The starting design is a helical minibinder of 83 residues that lays its first two helices across the strands of its target, a DUF4926 domain-containing protein from Cyanobacteriota.

Target sequence: MKPELLDVIELLVDIPNFSLRKGEQGTIIEDYEDDIFEVEFANKKGEATAICSIHQDKFIVVWSSKTEQWLNTVLA

Starting design: DNRFIYTGIAYLILLKDIPKNKRKKIREAIFNLRKKGLRGKELREKFEKDLEILKKEGDLSEEEVKELKEKIDIVLEVLKLAQ

Computed backbone of the complex, before any changes:
């Protein structure tokens, strides 16, 4: 499944430079070339914690903006 | 959890009419303000000042700044739904 703008994603790996851990969720806010996406992560209060460019191999989509449905694809 | 969905909608509204090569600086400006905990009127005022700086530096046109200023209030209302 190809990630798209506004999808909610979940990290499959840690990203130490941005203090992000596997399992953290964020929103795709830009679709770049070469399967790279800009993602903004937030804490439980909705406060922005990190924004970074991430290759699609490092995350899964957990909510599809196209279908507006939560996905149960957790471990591919 | 609708937090992440509303965050995406807010950025879409703000940036959909801005060329992709200019979006990163705008996203970083608003992200940095939000990360500092700024909200509402304070966020709007500082964001608008940042937009004027970006215009002065040649990164945004006068028209792009006007459009972003027109959208910021609704963007902030959508971001409240992400809280």
């Amino acid at each position: 499944m190809k990630p798209e703008l506004l999808d909610v994603i979940e990290l499959l790996v840690d990203i130490p430079n941005f203090s992000l851990r596997k399992g953290e969720q964020g929103t795709i806010i830009e679709d770049y070339e070469d399967d790279i996406f800009e993602v903004e992560f937030a804490n439980k209060k909705g406060e922005a914690t990190a924004i970074c460019s991430i290759h699609q191999d490092k995350f899964i989509v957990v909510w599809s903006s196209k279908t507006e449905q939560w996905l149960n694809t957790v471990l591919a | 959890d609708n937090r992440f969905i509303y965050t995406g909608i807010a950025y879409l509204i703000l940036l959909k009419d801005i060329p992709k090569n200019k979006r990163k600086k705008i996203r970083e400006a608003i992200f940095n303000l939000r990360k500092k905990g700024l909200r509402g009127k304070e966020l709007r005022e500082k964001f608008e000042k940042d937009l004027e700086i970006l215009k002065k530096e040649g990164d945004l046109s006068e028209e792009e700044v006007k459009e972003l200023k027109e959208k910021i209030d609704i963007v902030l209302e959508v971001l409240k739904l992400a809280q």

On binder helix 1, Phe4 covers target Val8, Gln25, Gly26 and Ala42, while Tyr11 hydrogen-bonds to target Glu40. On helix 2, Phe31 lies against target Glu40 and Ala48 through Ile51, and arginines form salt bridges with target Glu30 and Glu40. All structures and binding effects here are computed, and would take experiments to confirm.

Ile5→Val against the starting design is a predicted tie. Both side chains reach from helix 1 to target Trp63, so the extra carbon of isoleucine appears to add little. Ile5 stays.

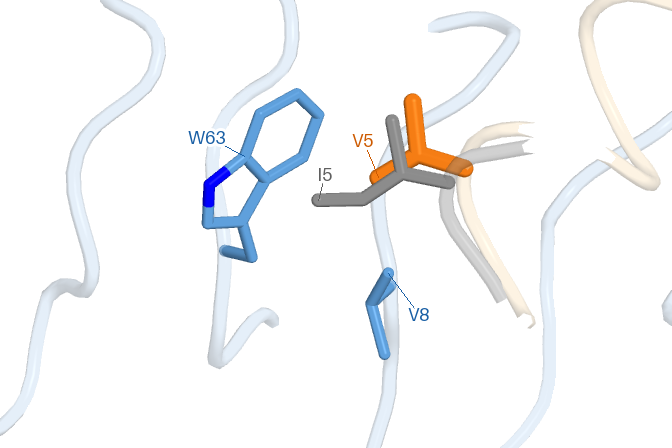
Ile5→Val beside target Val8 and Trp63, with the old side chain gray, the new one orange and target residues blue. Dashes in these pictures mark polar contacts in a single prediction; the discussion ignores those that don't recur across predictions.

Phe4→Met, Phe31→Tyr and Arg34→Val together seem to hurt predicted binding. They alter a broad contact on each helix and remove the arginine that pairs with target Glu40. The variant cannot be placed reliably on the target, and the blame cannot be divided among the three changes. None is kept.

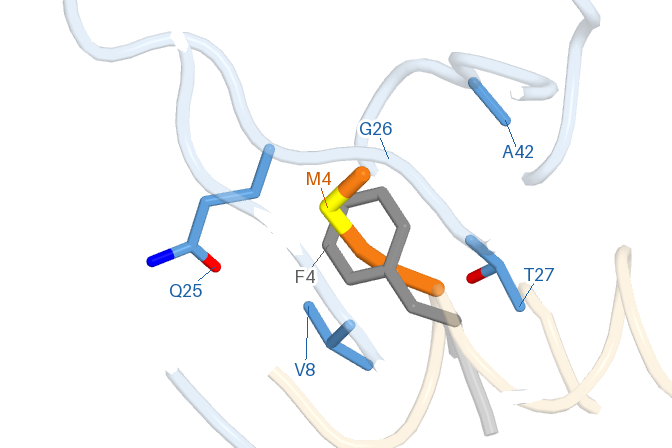
Phe4→Met with target Val8, Gln25, Gly26, Thr27 and Ala42.

Thr7→Val with Leu12→Lys is neutral for modelled binding and is not adopted. Valine, like threonine, only grazes target Thr27 and Glu40. Lysine keeps the contact with target Leu6, probably through its hydrocarbon stem. Elsewhere, binder Arg23 loses its salt bridge to target Glu30.

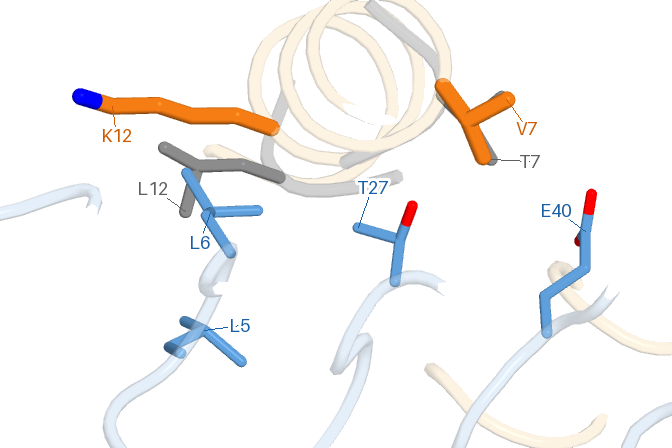
Leu12→Lys and Thr7→Val with target Leu5, Leu6, Thr27 and Glu40.

Under Asp1→Asn, interaction with the target is expected to be unaffected. The aspartate at the binder's tip only brushes target Trp70, and asparagine finds no lasting partner, so little seems to be at stake. Asp1 stays.

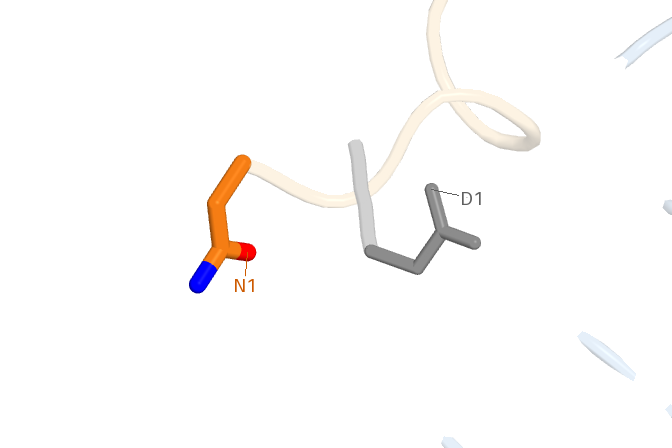
Asp1→Asn, with the old binder laid onto the new pose and no target residue near enough to draw.

Computed against the starting design, Leu12→Met comes out flat for binding. Methionine takes over leucine's contact with target Leu6, which suggests that either nonpolar chain serves at this spot on helix 1. The starting design remains the best design so far.

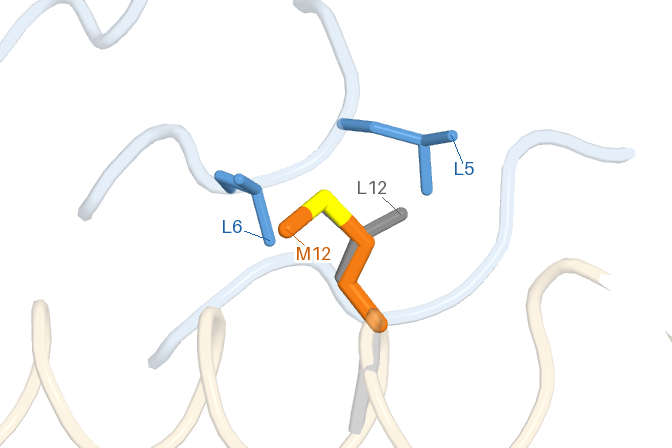
Leu12→Met next to target Leu5 and Leu6.

Given Arg27→Tyr, the binder is predicted to bind about as before. On helix 2, tyrosine keeps the hydrogen bond to target Tyr32 and the packing against Ile29 and Glu30, but loses the Glu30 salt bridge and exchanges Ile51 for Glu38. Binder Thr7 gains contact with target Thr27, while binder Glu28 comes near the like charge of target Glu38. Gains and losses may cancel, and the change is set aside.

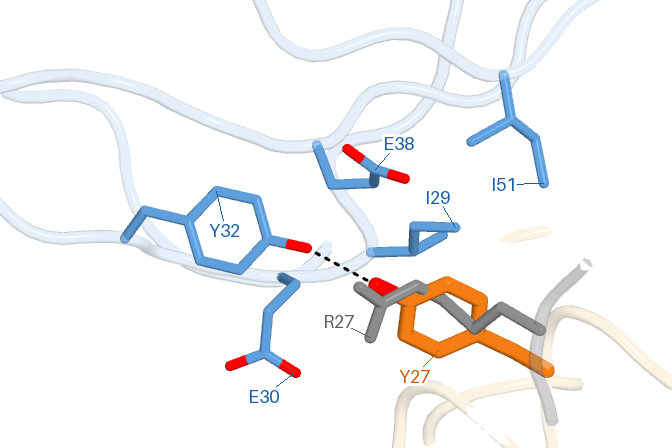
Arg27→Tyr among target Ile29, Glu30, Tyr32, Glu38 and Ile51.

For Arg27→Ala against the best design so far, the predicted advantage goes to the variant. Alanine gives up arginine's salt bridge and hydrogen bond and scarcely reaches target Ile29 and Ile51. However, binder Lys24 now forms a salt bridge with target Glu38 and a hydrogen bond with target Ser53. A small residue may leave room for these in a way that arginine and tyrosine do not. Ala27 is carried forward, although binder Glu28 again sits near target Glu38.

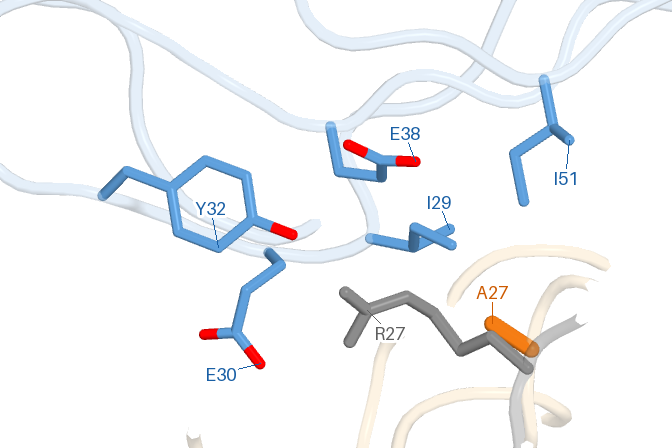
Arg27→Ala among target Ile29, Glu30, Tyr32, Glu38 and Ile51.

Lys20→Val seems to hurt predicted binding badly. In the best design so far, this helix 2 lysine forms a salt bridge with target Glu30, which a short, uncharged valine cannot make. That loss is a plausible cause, though the variant gives no dependable structure to check. Lys20 stays.

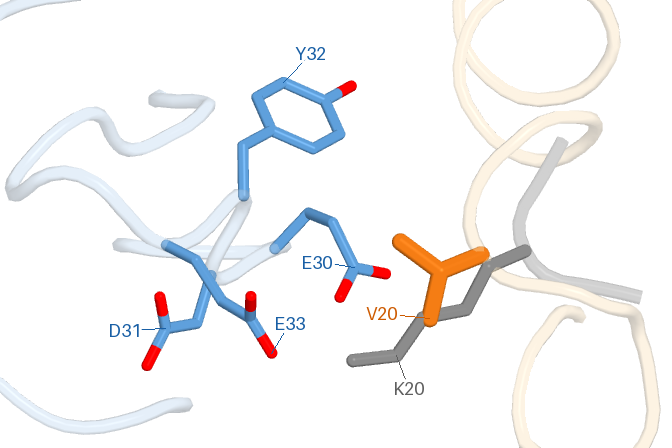
Lys20→Val near target Glu30, Asp31, Tyr32 and Glu33.

Phe4→Arg hurts modelled binding and is dropped. Arginine still lies on target Val8, Gln25 and Gly26 and adds hydrogen bonds to the backbone of Gln25 and Ala42, but no longer packs against Ala42. The new bonds probably do not repay the cost of taking a charge out of water onto a largely nonpolar patch.

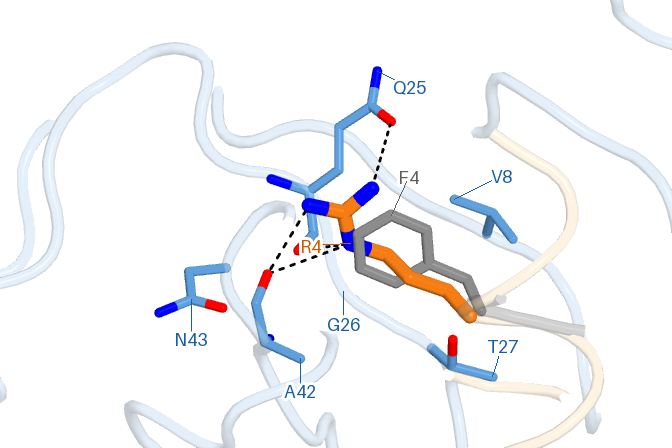
Phe4→Arg with target Val8, Gln25, Gly26, Thr27, Ala42 and Asn43.

Under Arg3→Tyr with Phe4→Lys, interaction is predicted to be strongly disfavoured. The pair replaces an arginine that hydrogen-bonds to the backbone of target Lys44 and puts a charge where the phenyl ring lay. No trustworthy arrangement emerges, so either change could be responsible, and both are discarded.

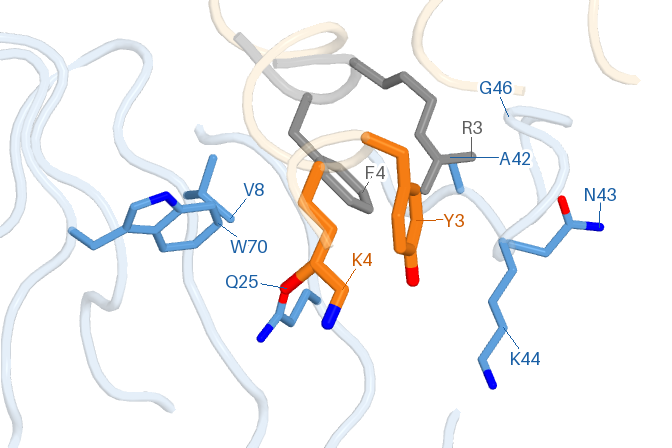
Arg3→Tyr and Phe4→Lys with target residues including Val8, Gln25, Ala42 and Lys44.

Computed against the best design so far, Phe4→Leu is positive for binding. Leucine retains target Val8, Gln25 and Gly26 and the backbone hydrogen bond to Thr27, while letting go of Ala42. The contacts alone do not explain the gain, though a smaller nonpolar side chain may fit more easily. Leu4 is kept.

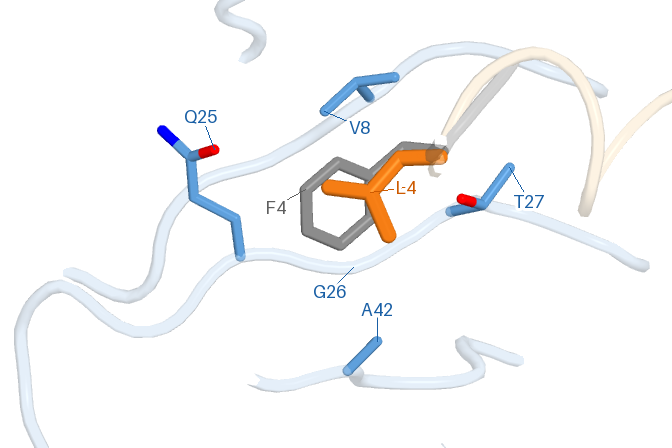
Phe4→Leu with target Val8, Gln25, Gly26, Thr27 and Ala42.

Given Thr7→Ile and Leu12→Tyr, the binder is expected to bind better. Isoleucine rests on target Thr27, which threonine hardly reached, and tyrosine spans target Leu5 as well as Leu6. Binder Arg3 and Arg34 also gain packing against target Lys44 and Ala48, respectively. Wider coverage by helix 1 may be the reason, but neither change is tested alone. Both go forward.

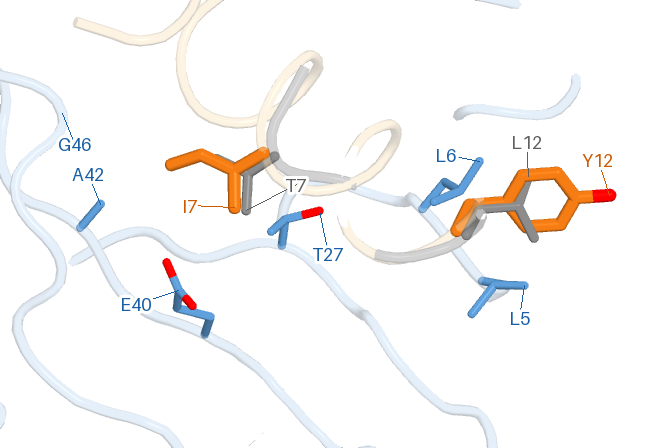
Thr7→Ile and Leu12→Tyr with target residues including Leu5, Leu6 and Thr27.

With Leu4→Ile, Tyr11→Asn and Ala82→Met, the predicted advantage stays with the best design so far. Isoleucine adds target Ala42, and methionine reaches from helix 4 to target Gly46. Asparagine keeps the hydrogen bond to target Glu40 but loses the ring's packing against it, and binder Arg3 and Arg34 lose their recent packing. Other contacts form as well, so no single cause stands out.

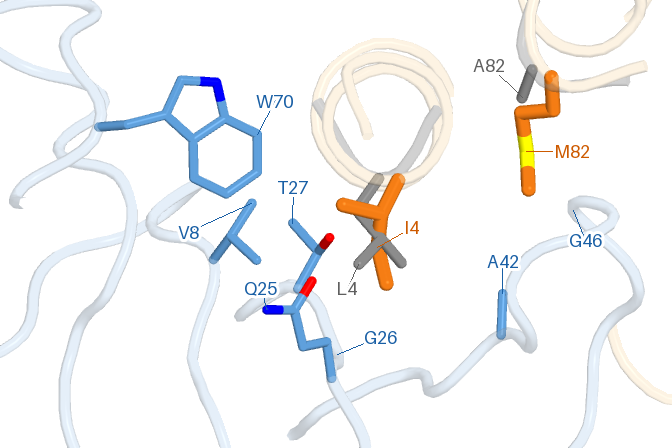
Leu4→Ile and Ala82→Met with target residues including Val8, Gln25, Ala42 and Gly46.

Ile9→Tyr with Ala82→Tyr seems to hurt computed binding. Tyr9 makes fuller contact with target Leu6 than isoleucine did, but Tyr82 loses alanine's faint touch on target Lys45 and Gly46, and binder Ile7 comes off target Thr27. The added bulk may disturb the seating of helix 1. Neither change is kept.

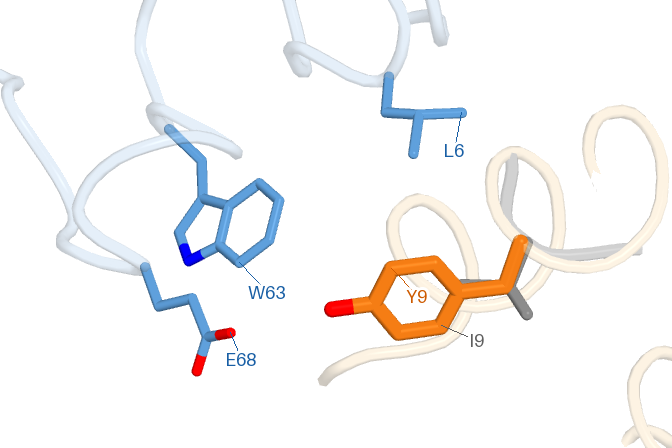
Ile9→Tyr near target Leu6, Trp63 and Glu68.

Arg3→Gln, Glu28→Gln and Glu67→Ile together help predicted binding. Gln3 preserves the hydrogen bond to the backbone of target Lys44 and trades contact with Lys45 for Gly46. Gln28 removes a negative charge beside target Glu38, while position 67 has no stable target contact before or after. Binder Leu4 gains packing against target Thr27 and Ala42, and Ile7 against target Gly46. Relief of like-charge repulsion at positions 3 and 28 is a reasonable reading, though their shares are unknown. All three are carried forward.

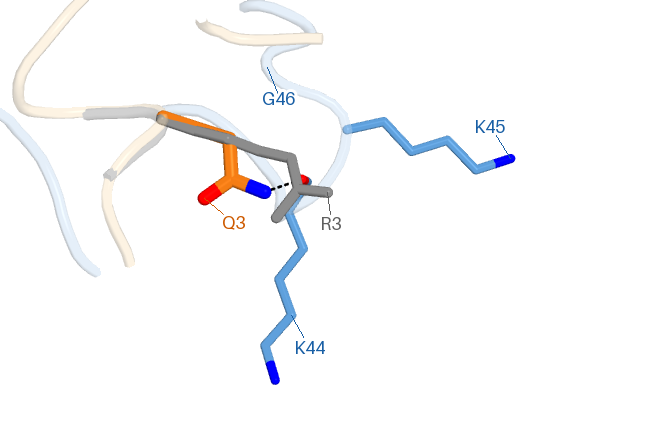
Arg3→Gln beside target Lys44, Lys45 and Gly46.

Under Leu4→Asn, Ser61→Thr and Ile72→Leu, the modelled interaction is disfavoured. Asparagine holds only target Val8 and Gly26, losing Gln25, Thr27 and Ala42, and binder Gln3 shifts its hydrogen bond from target Lys44 to Asn43. The polar residue at position 4 is the likeliest cause, although the other two changes, which make no steady target contact, could act through the binder's fold. The set is dropped.

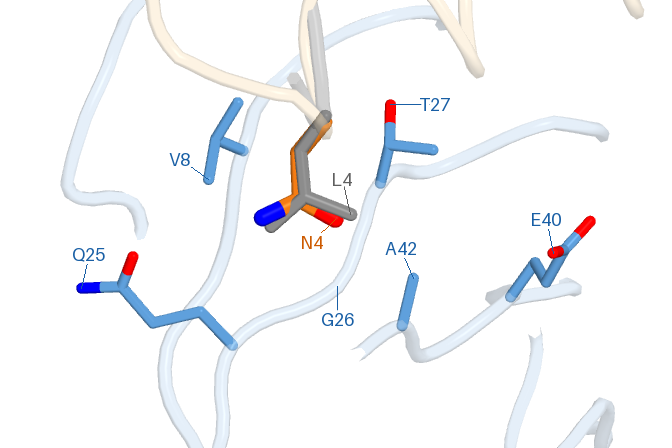
Leu4→Asn with target Val8, Gln25, Gly26, Thr27, Glu40 and Ala42.

Computed against the best design so far, Leu4→Arg is strongly negative for binding. Arginine again hydrogen-bonds to the backbone of target Gln25 and Ala42, but forfeits leucine's packing against Gly26, Thr27 and Ala42. Binder Ile7 also loses target Thr27. Close nonpolar fit appears to matter more here than extra hydrogen bonds, and Leu4 stays.

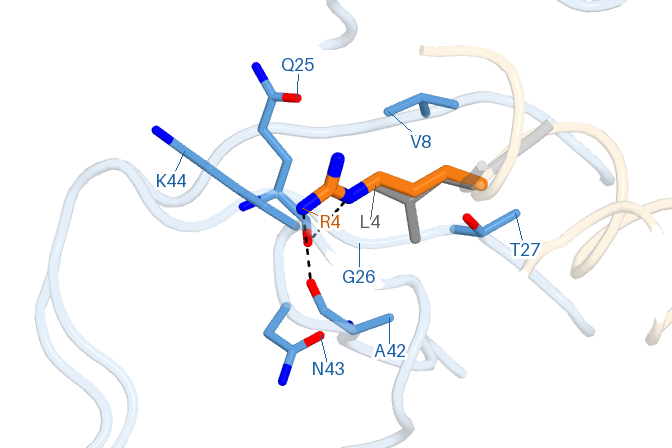
Leu4→Arg with target residues including Val8, Gln25, Gly26, Thr27 and Ala42.

Given Phe31→Leu, the binder is predicted to bind far worse. Leucine still meets target Ala48, Ala50 and Ile51 but misses Glu40 and Thr49, while binder Leu4 loses its packing against target Thr27 and Ile7 leaves target Gly46. This surface seems to need the breadth of a flat ring, so Phe31 stays.

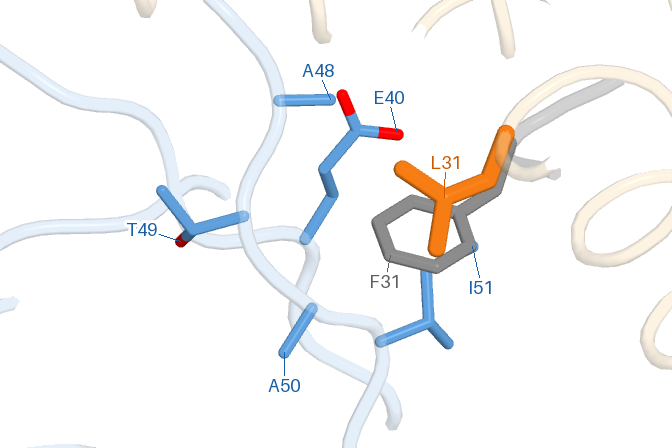
Phe31→Leu against target Glu40, Ala48, Thr49, Ala50 and Ile51.

The best design overall carries Arg3→Gln, Phe4→Leu, Thr7→Ile, Leu12→Tyr, Arg27→Ala, Glu28→Gln and Glu67→Ile. It is predicted to bind far better than the starting design, with a confidently modelled interface.

Final design: DNQLIYIGIAYYILLKDIPKNKRKKIAQAIFNLRKKGLRGKELREKFEKDLEILKKEGDLSEEEVKILKEKIDIVLEVLKLAQ

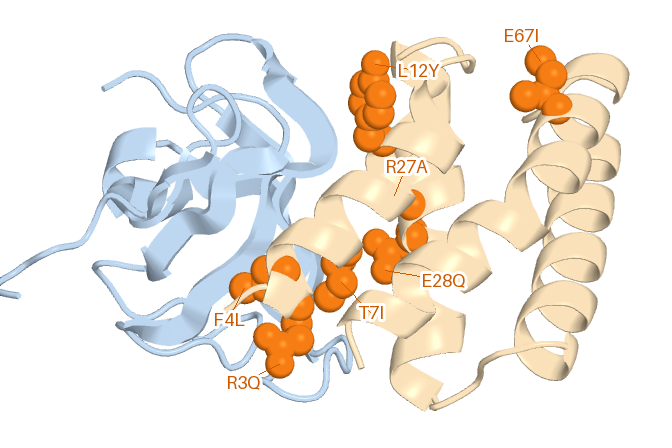
The whole final complex, with the target pale blue, the binder pale orange and side chains that differ from the start as orange spheres.

The predictions favour a binder with two nonpolar anchors of different shapes. Position 4 does best with leucine over target Val8, Gln25 through Thr27, and Ala42, while position 31 prefers phenylalanine across target Glu40 and Ala48 through Ile51. Along helix 1, Ile7 and Tyr12 are favoured as a pair, and Tyr11 supplies a hydrogen bond to target Glu40.

Around these anchors, the favoured design meets the target's acidic residues with positive charge: binder Lys20 and Arg23 at target Glu30, and binder Arg34 at target Glu40. It has a small residue at position 27 and, on the evidence of one combined variant, neutral glutamines at positions 3 and 28, where the original residues faced like charges. The predictions argue against a charged or polar residue at position 4, shrinking Phe31 to leucine, and giving up Lys20.